# Building a minibinder along an exposed strand of an EthD domain protein

An exposed strand edge offers a binder two things at once: a row of backbone groups looking for hydrogen-bond partners, and side chains that alternate between greasy and charged. A binder strand can pair with that edge, but its own side chains must then suit whatever lies beneath them. The target here, a bacterial EthD domain-containing protein, poses this problem, with acidic residues set among valines, prolines and aromatics.

The binder is a 72-residue minibinder. Every structure, contact and outcome below is computed; nothing has been measured, so whether any of these designs really binds is unknown.

Target sequence: MLYGEPERPEEFDHYYDQTHVPLASKMRGLSRWTITKFEPAPDGTPPPYYYAAELYAETREALEEVLASDEGRAANADVEEFATGGAVYCFGPEVDVPVEGSSR

Starting design: SVLRLTVRFFYNLDGELIAARVRYPDGTAQAVLAEFDPDTDEDVYIFTDAEGNVLTVRVDRDENVSWEYRPN

Structure prediction before any mutation:
Amino acid sequence: MLYGEPERPEEFDHYYDQTHVPLASKMRGLSRWTITKFEPAPDGTPPPYYYAAELYAETREALEEVLASDEGRAANADVEEFATGGAVYCFGPEVDVPVEGSSR
Amino acid sequence: SVLRLTVRFFYNLDGELIAARVRYPDGTAQAVLAEFDPDTDEDVYIFTDAEGNVLTVRVDRDENVSWEYRPN
Repeated sequence: MLYGEPERPEEFDHYYDQTHVPLASKMRGLSRWTITKFEPAPDGTPPPYYYAAELYAETREALEEVLASDEGRAANADVEEFATGGAVYCFGPEVDVPVEGSSR
Repeated sequence: SVLRLTVRFFYNLDGELIAARVRYPDGTAQAVLAEFDPDTDEDVYIFTDAEGNVLTVRVDRDENVSWEYRPN
């Protein structure tokens, strides 16, 4: 799920953490769930999306089954309570990108 | 030493690739929209961190992913 910039970011963050997360945590069958608030570009350019919820399951079919459950549908319905900047359902892979860098 | 970045691609329900995000080792993340390269027929995602390091990620029509990292 990609969320657009909300009308009131502090209210979005509070509702997400205090209400949405406990409700969505009832879903069973996820192998991982991460939440990301996107940073502006270094030049101050706003991100195209405010927040991402990344849900993982063993297979795409398993993920679809979780989202179609009563708990998954309840989590989706709750999105309207806080996502004033819109929400886009998404899927896609994650890849590791090892790069040269310095830790010191 | 090697930094471990991760890149996630976002396809909408119509199967269109609409965005990508990078996650840095400190847990912060940036999201960007594609720039289309008509010469190579690729979607190009360019991530610049606060230090000026640039990660360029390319996705071709067969969904092959390549990248290049340019430290500042």

The target's edge runs from Phe91 to Gly101. In the starting model, the binder's first strand pairs with it through the backbones of Ser1, Leu3, Leu5, Val7, Phe9 and Tyr11. Binder residues Arg8, Arg21 and Arg23 face the target's Glu54, with Glu94 close by. Further out, binder residues 28 to 33 lie near the target's Phe38, Glu39 and Pro48.

Each step below tries its replacements together on the working design, the best version so far.

## Step 1: Arg8→Met and Phe10→His

It is Arg8→Met with Phe10→His whose consequences for binding are modelled first: binding is predicted to worsen, so the working design stays as it was. Arg8 forms a salt bridge with the target's Glu54 and hydrogen bonds to Tyr56 and the backbone of Gly92. Met8 still rests against Glu54, Tyr56 and Glu94, but has no charge to offer the acids, a likely part of the loss. His10 keeps Phe10's contacts with Leu2 and Cys90 but not with Glu54.

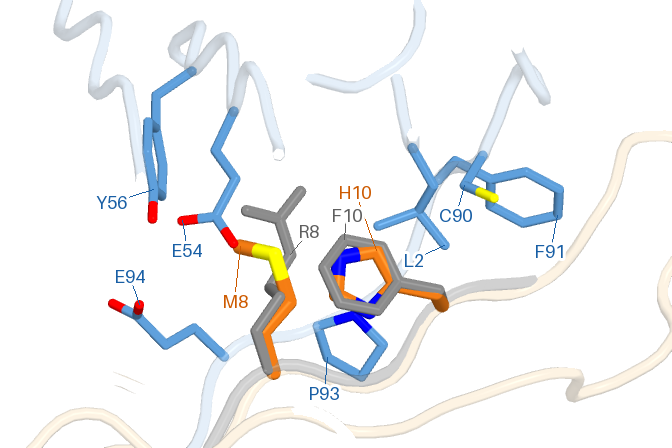
Arg8→Met and Phe10→His near the target's Glu54, Tyr56, Cys90 and Glu94, with the old side chains in gray, the new ones in orange and the target's residues in blue. Throughout, dashed lines are the polar contacts of just the one model drawn; the text goes by what most predictions agree on, which may be fewer bonds.

## Step 2: Leu3→Phe, Phe9→Trp, Asn12→Tyr and Ala29→Arg

The predicted binding call for this foursome against the target is a large loss, and none of it is kept. In the working design, Leu3 packs against the target's Val99 and Gly101, Phe9 against Pro93 and Val95, and Ala29 against Phe38, while Asn12 only grazes Tyr89 and Phe91. The variant cannot be placed reliably on the target, so there are no new contacts to read. All four side chains grow, and crowding is one possible reason, but nothing separates their effects.

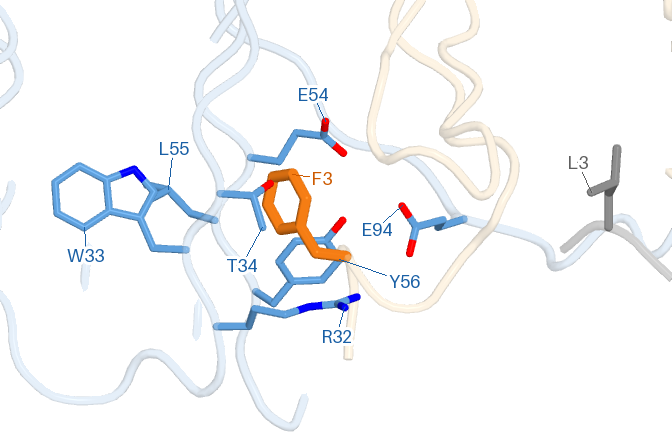
Leu3→Phe, with the variant laid onto the earlier design's pose, near target residues including Thr34, Glu54 and Tyr56.

## Step 3: Leu55→Lys and Tyr69→Phe

As for Leu55→Lys and Tyr69→Phe, the binder is predicted to end up binding worse, and the pair is dropped. Leu55 packs against the target's Val97, and Tyr69 against Val99. No trustworthy position emerges for the variant. Lys55 would bring a charge to a greasy contact, which may contribute, while Phe69 only gives up a hydroxyl; the pair cannot be untangled.

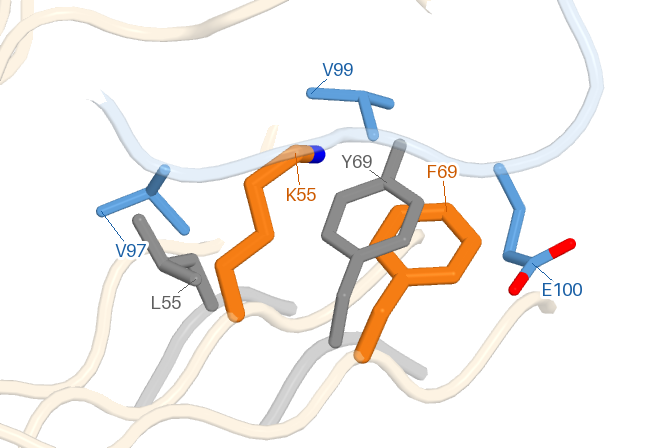
Tyr69→Phe and Leu55→Lys beside the target's Val97, Val99 and Glu100.

## Step 4: Leu33→Val and Thr48→Leu

The modelled binding of the Leu33→Val, Thr48→Leu variant parallels that of the working design, which is left unchanged. Leu33 sits in a loop against the target's Pro48, and the smaller Val33 keeps that contact. Residue 48 has only a marginal touch on Pro42 with either side chain. With the contacts this similar, a level result is unsurprising.

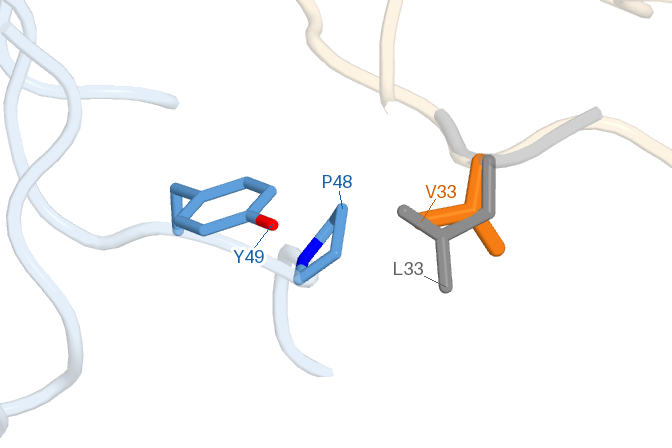
Leu33→Val against the target's Pro48 and Tyr49.

## Step 5: Gln30→Tyr and Tyr69→Trp

One would expect the Gln30→Tyr, Tyr69→Trp variant, compared with the working design, to bind the target more tightly, and both replacements are carried forward. Gln30 merely skims the stretch from Phe38 to Pro42, whereas Tyr30 packs against Glu39 and Pro40. Trp69 keeps the contact with Val99 and adds a hydrogen bond to the backbone of Glu100. The larger aromatic surfaces plausibly help, though the two contributions are not separated.

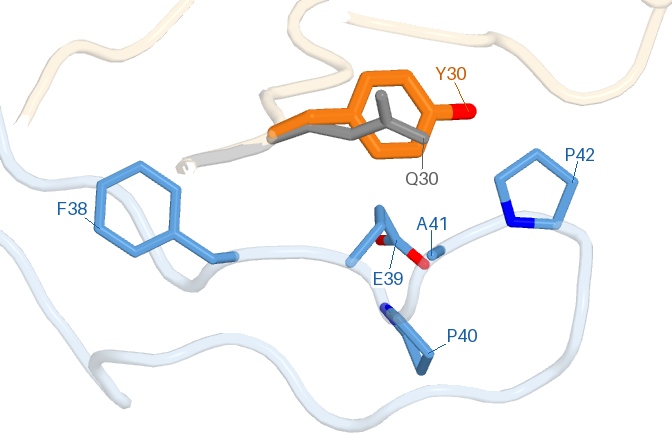
Gln30→Tyr over the target's Phe38, Glu39, Pro40, Ala41 and Pro42.

## Step 6: Thr6→Lys and Asn12→Asp

What is modelled in this case is Thr6→Lys with Asn12→Asp, and it appears to leave binding to the target unaffected; neither is adopted. Thr6 packs on the target's Glu94. Lys6 keeps that contact and adds a salt bridge with Asp96, a natural match of charges. Asp12, like Asn12, makes only slight contact, and Leu5 loses its packing on Val97. Any benefit from the new salt bridge may be offset elsewhere.

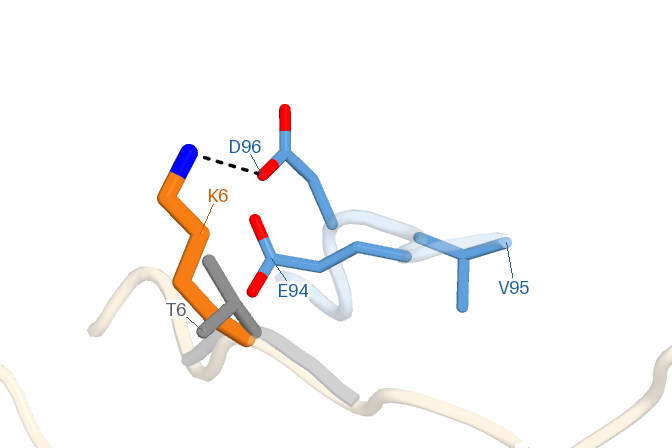
Thr6→Lys near the target's Glu94, Val95 and Asp96.

## Step 7: Ala31→Val and Leu33→Asn

It is Ala31→Val with Leu33→Asn whose consequences come next: binding is predicted to hold, and the working design does not change. Ala31 packs on the target's Phe38 and Pro48, and the bulkier Val31 reaches Tyr49 as well. Asn33 remains against Pro48 despite being polar. That loop contact seems undemanding, although a small gain at one position could hide a small cost at the other.

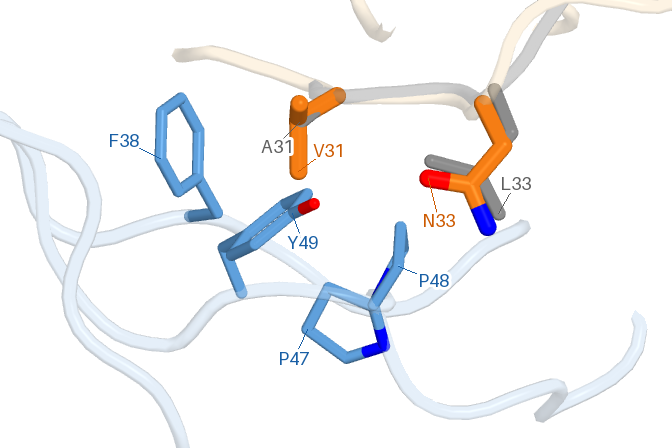
Ala31→Val and Leu33→Asn around the target's Phe38, Pro47, Pro48 and Tyr49.

## Step 8: Val7→Lys, Phe10→Ile, Leu33→Phe and Glu51→Trp

The computed binding call for these four replacements against the target is a large loss, and all are set aside. Val7 pairs with the backbone of Val95 and packs its side chain on Val97; Phe10 touches Leu2, Glu54 and Cys90; Leu33 meets Pro48; Glu51 has no lasting contact. The variant has no dependable predicted placement. A charged Lys7 would suit the greasy Val97 poorly, which may matter, but three other changes came with it.

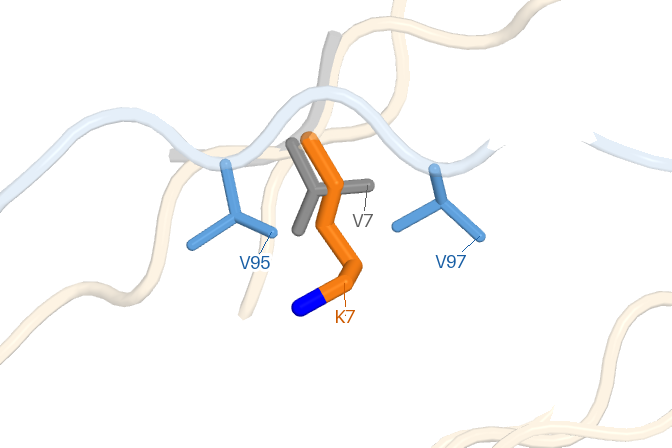
Val7→Lys beside the target's Val95 and Val97.

## Step 9: Val2→Leu, Thr6→Lys, Ala31→Val and Pro71→Glu

As for Val2→Leu, Thr6→Lys, Ala31→Val and Pro71→Glu, the binder is predicted to end up binding better, and all four join the working design. Leu2 extends Val2's contact with the target's Pro98 to Val99. Lys6 again pairs with Asp96, and Val31 again adds Tyr49. Glu71 gains packing on Ser102 and a hydrogen bond to its backbone, where Pro71 made only a faint contact. Added reach and matched charge fit the gain, but it belongs to the group. Lys6 and Val31 each changed little in their earlier pairings.

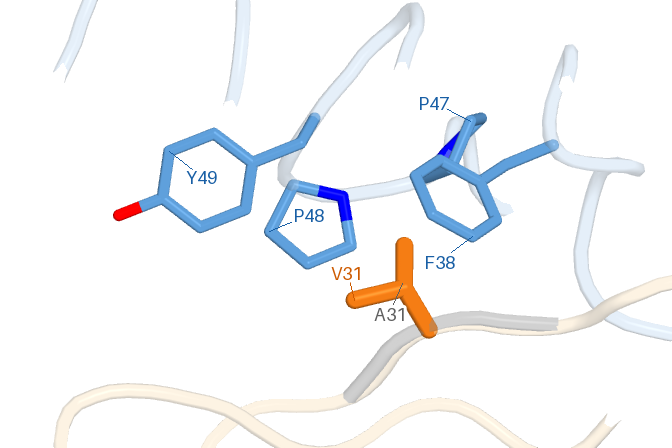
Ala31→Val against the target's Phe38, Pro47, Pro48 and Tyr49.

## Step 10: Val7→Ile, Leu13→Phe, Ile18→Met and Asp49→Ser

The modelled binding of this four-replacement variant underperforms that of the working design, which is retained. Ile7 keeps the backbone pairing and packs on the target's Val95 as well as Val97. Phe13 adds Phe91 to Leu13's contact with Tyr89. Residues 18 and 49 remain peripheral, before and after. Glu71 loses its hydrogen bond to Ser102. On balance the contacts do not explain the result: extra greasy contact does not bring a better prediction here.

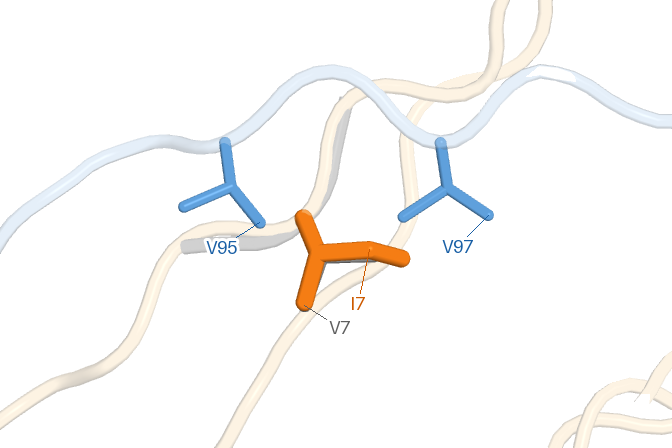
Val7→Ile beside the target's Val95 and Val97.

## Step 11: Leu13→Glu and Leu33→Asn

One would expect the Leu13→Glu, Leu33→Asn variant, compared with the working design, to bind the target just as tightly, and neither change is taken up. Glu13 still packs on the target's Tyr89, and Asn33 on Pro48. Swapping two greasy loop residues for polar ones therefore costs little in the model, perhaps because neither contact relies on a buried greasy side chain.

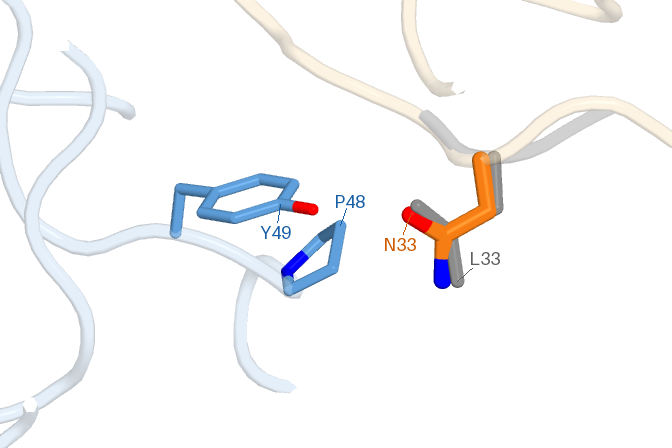
Leu33→Asn near the target's Pro48 and Tyr49.

## Step 12: Leu2→Tyr and Leu5→Ile

What is modelled here is Leu2→Tyr with Leu5→Ile, and it appears to impair binding to the target, so both leucines stay. Tyr2 holds on to Pro98 and Val99 and adds Glu100. Ile5 keeps its backbone pairing with Val97 and its packing on Val99. Thr48 loses Pro42, a small change at the margin. The contacts give no clear reason for the drop.

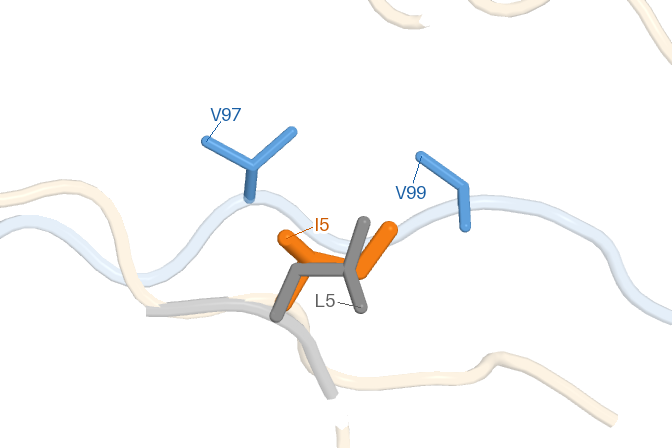
Leu5→Ile beside the target's Val97 and Val99.

## Step 13: Leu3→Arg, Leu5→Asn, Glu51→Asp and Trp69→Tyr

It is this set of four whose consequences are modelled next: binding is predicted to worsen by a large margin, and the working design stands. Arg3 and Asn5 keep their backbone hydrogen bonds to the target's Val99 and Val97, but both lose the side-chain packing on Val99 that the leucines provide. Putting charge and polarity over a valine is a plausible reason. Tyr69 still packs on Val99, and residue 51 has no steady contact either way.

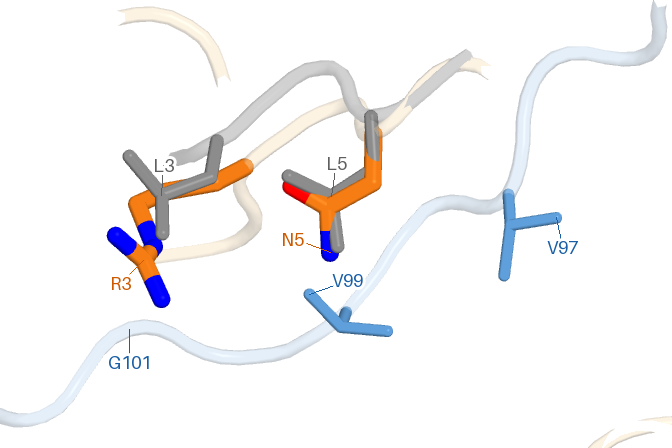
Leu5→Asn and Leu3→Arg beside the target's Val97, Val99 and Gly101.

## Step 14: Lys6→Thr, Asn12→Arg, Arg21→Met and Tyr30→Gly

The predicted binding call for this combination against the target is a loss, and nothing changes in the working design. Thr6 gives up the salt bridge with Asp96, and Met21 gives up those with Glu54 and Glu94, though it stays on Phe38. Gly30 has no side chain to pack on Glu39. Arg12 gains Val88. The loss of matched charges is a reasonable suspect, with the shares unknown.

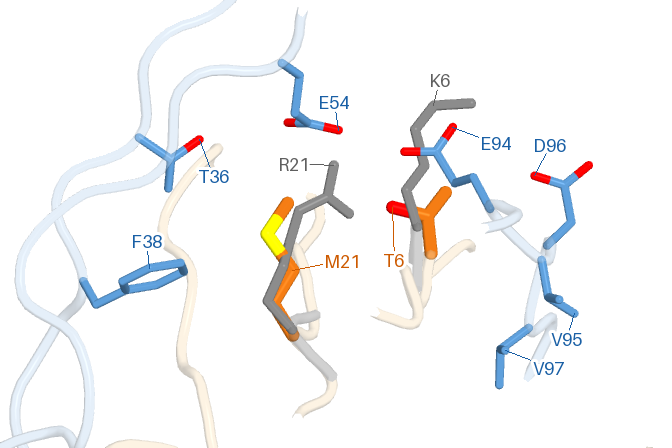
Arg21→Met and Lys6→Thr among the target's Phe38, Glu54, Glu94 and Asp96.

## Step 15: Lys6→Arg and Tyr30→His

As for Lys6→Arg and Tyr30→His, the binder is predicted to end up binding worse, so Lys6 and Tyr30 remain. Arg6 preserves the salt bridge with the target's Asp96 and the contact with Glu94, but it also comes close to the target's Arg32, and that like-charge repulsion may hurt. His30 still packs on Glu39, with a smaller ring than Tyr30's.

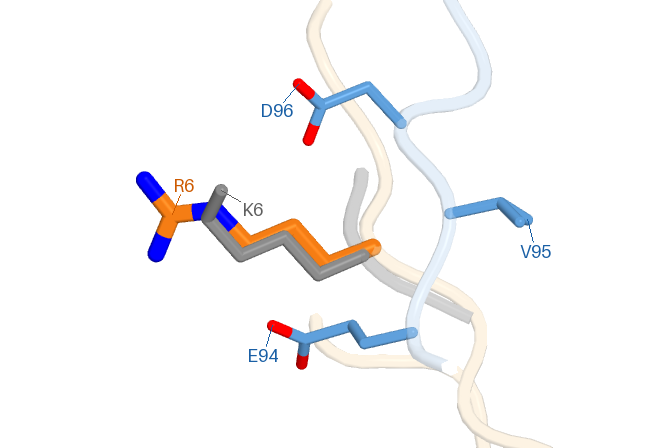
Lys6→Arg near the target's Glu94, Val95 and Asp96.

## Step 16: Arg4→Lys and Arg23→Lys

The modelled binding of the Arg4→Lys, Arg23→Lys variant parallels that of the working design, and the arginines are kept. Arg4 scarcely meets the target's Val97 and Pro98, while Lys4 packs on Asp96. Lys23 keeps the hydrogen bond to Thr36 but loses the salt bridge with Glu54. Arg8 and Arg21 still pair with that acid, which may soften the loss.

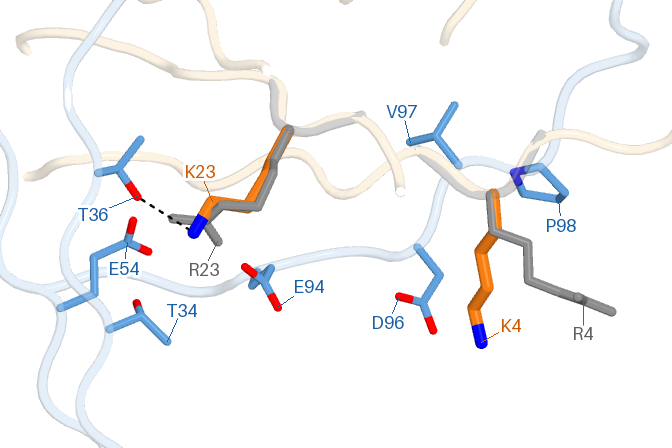
Arg23→Lys and Arg4→Lys near the target's Thr36, Glu54, Asp96 and Pro98.

## Step 17: Leu5→Val and Leu33→Val

One would expect the Leu5→Val, Leu33→Val variant, compared with the working design, to bind the target more weakly, and it is not carried on. Val5 keeps its backbone pairing and packs on both Val97 and Val99; Val33 stays on Pro48. The listed contacts do not account for the drop. Val33 was neutral alongside Leu48 earlier, which shifts suspicion towards Val5 without proving it.

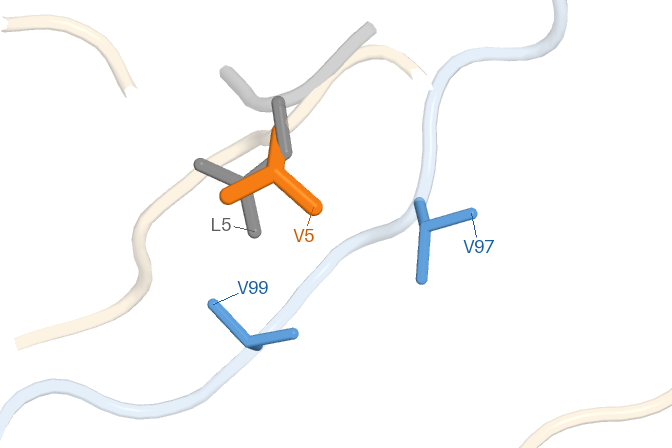
Leu5→Val beside the target's Val97 and Val99.

## Step 18: Leu3→Met and Asn72→Ser

What is modelled now is Leu3→Met with Asn72→Ser, and it appears to enhance binding to the target; both enter the working design. Met3 retains the backbone pairing with Val99 and the packing on it. Residue 72 has no steady contact before or after, and Glu71 loses its hydrogen bond to Ser102. The contacts leave the gain unexplained, beyond showing that Met, also greasy and unbranched, fits where Leu did.

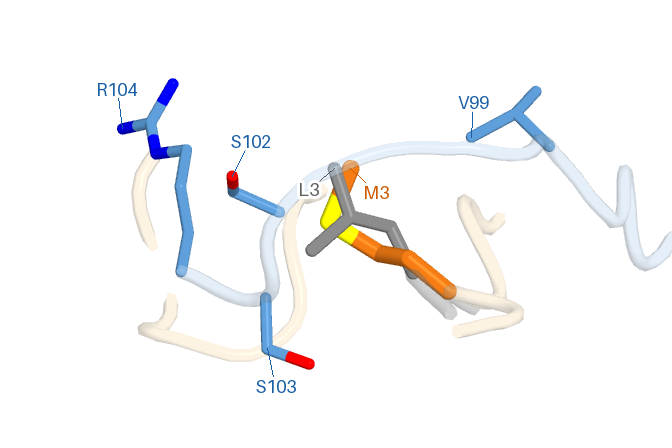
Leu3→Met near the target's Val99, Ser102, Ser103 and Arg104.

## Step 19: Tyr24→Phe and Tyr30→Trp

It is Tyr24→Phe with Tyr30→Trp whose consequences are considered here: binding is predicted to hold, and the working design keeps both tyrosines. Trp30 stays packed on the target's Glu39 and adds a hydrogen bond to the backbone of Pro40. Residue 24 has no steady contact in either form. Another large aromatic seems to serve at position 30 about as well as Tyr.

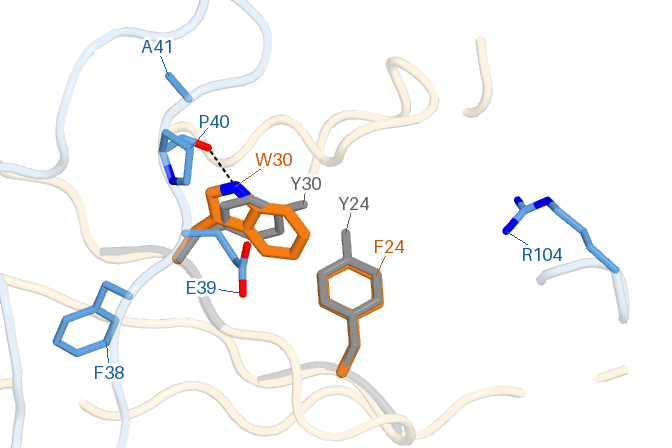
Tyr30→Trp and Tyr24→Phe near the target's Phe38, Glu39, Pro40 and Ala41.

## The final design

The best design overall is the one that emerged from Leu3→Met and Asn72→Ser. It is predicted to bind far better than the start, from which it differs by Leu2, Met3, Lys6, Tyr30, Val31, Trp69, Glu71 and Ser72.

Final design: SLMRLKVRFFYNLDGELIAARVRYPDGTAYVVLAEFDPDTDEDVYIFTDAEGNVLTVRVDRDENVSWEWRES

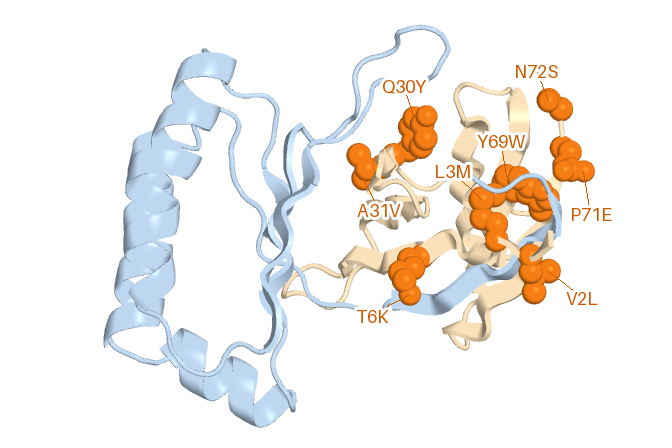
The whole final complex, with the target in pale blue, the binder in pale orange and the side chains that differ from the start as orange spheres.

## What this target wants from a binder

The predictions favor a first strand that pairs with the target's edge from Phe91 to Gly101 and sets greasy side chains over its valines. Position 3 takes Leu or, in the best design, Met; Phe and Arg there appear only in large losses. Position 5 looks best as Leu, since Ile, Val and Asn all came in losing combinations. Val7 is also worth keeping, as neither Lys nor Ile came through well. Backbone pairing alone is not enough: it persisted in several weaker variants.

Charge should answer charge. Arg8 and Arg21 suit the acidic pair Glu54 and Glu94, and Lys6 suits Asp96. Arg6 makes the same salt bridge but nears the target's Arg32. Arg23 seems replaceable by Lys.

Around the edges, the predictions favor a large aromatic at position 30, Val at 31 and Trp at 69, with Leu55 left greasy over Val97. Position 33 tolerates Val or Asn, and position 13 tolerates Glu, so these loop sites leave room for polar choices.

What to avoid, then, is charge over the valines, loss of the arginines that face the acids, and several bulky changes at once. Most replacements were tested in company, so these are leanings rather than rules, and only experiment can show whether the final design binds.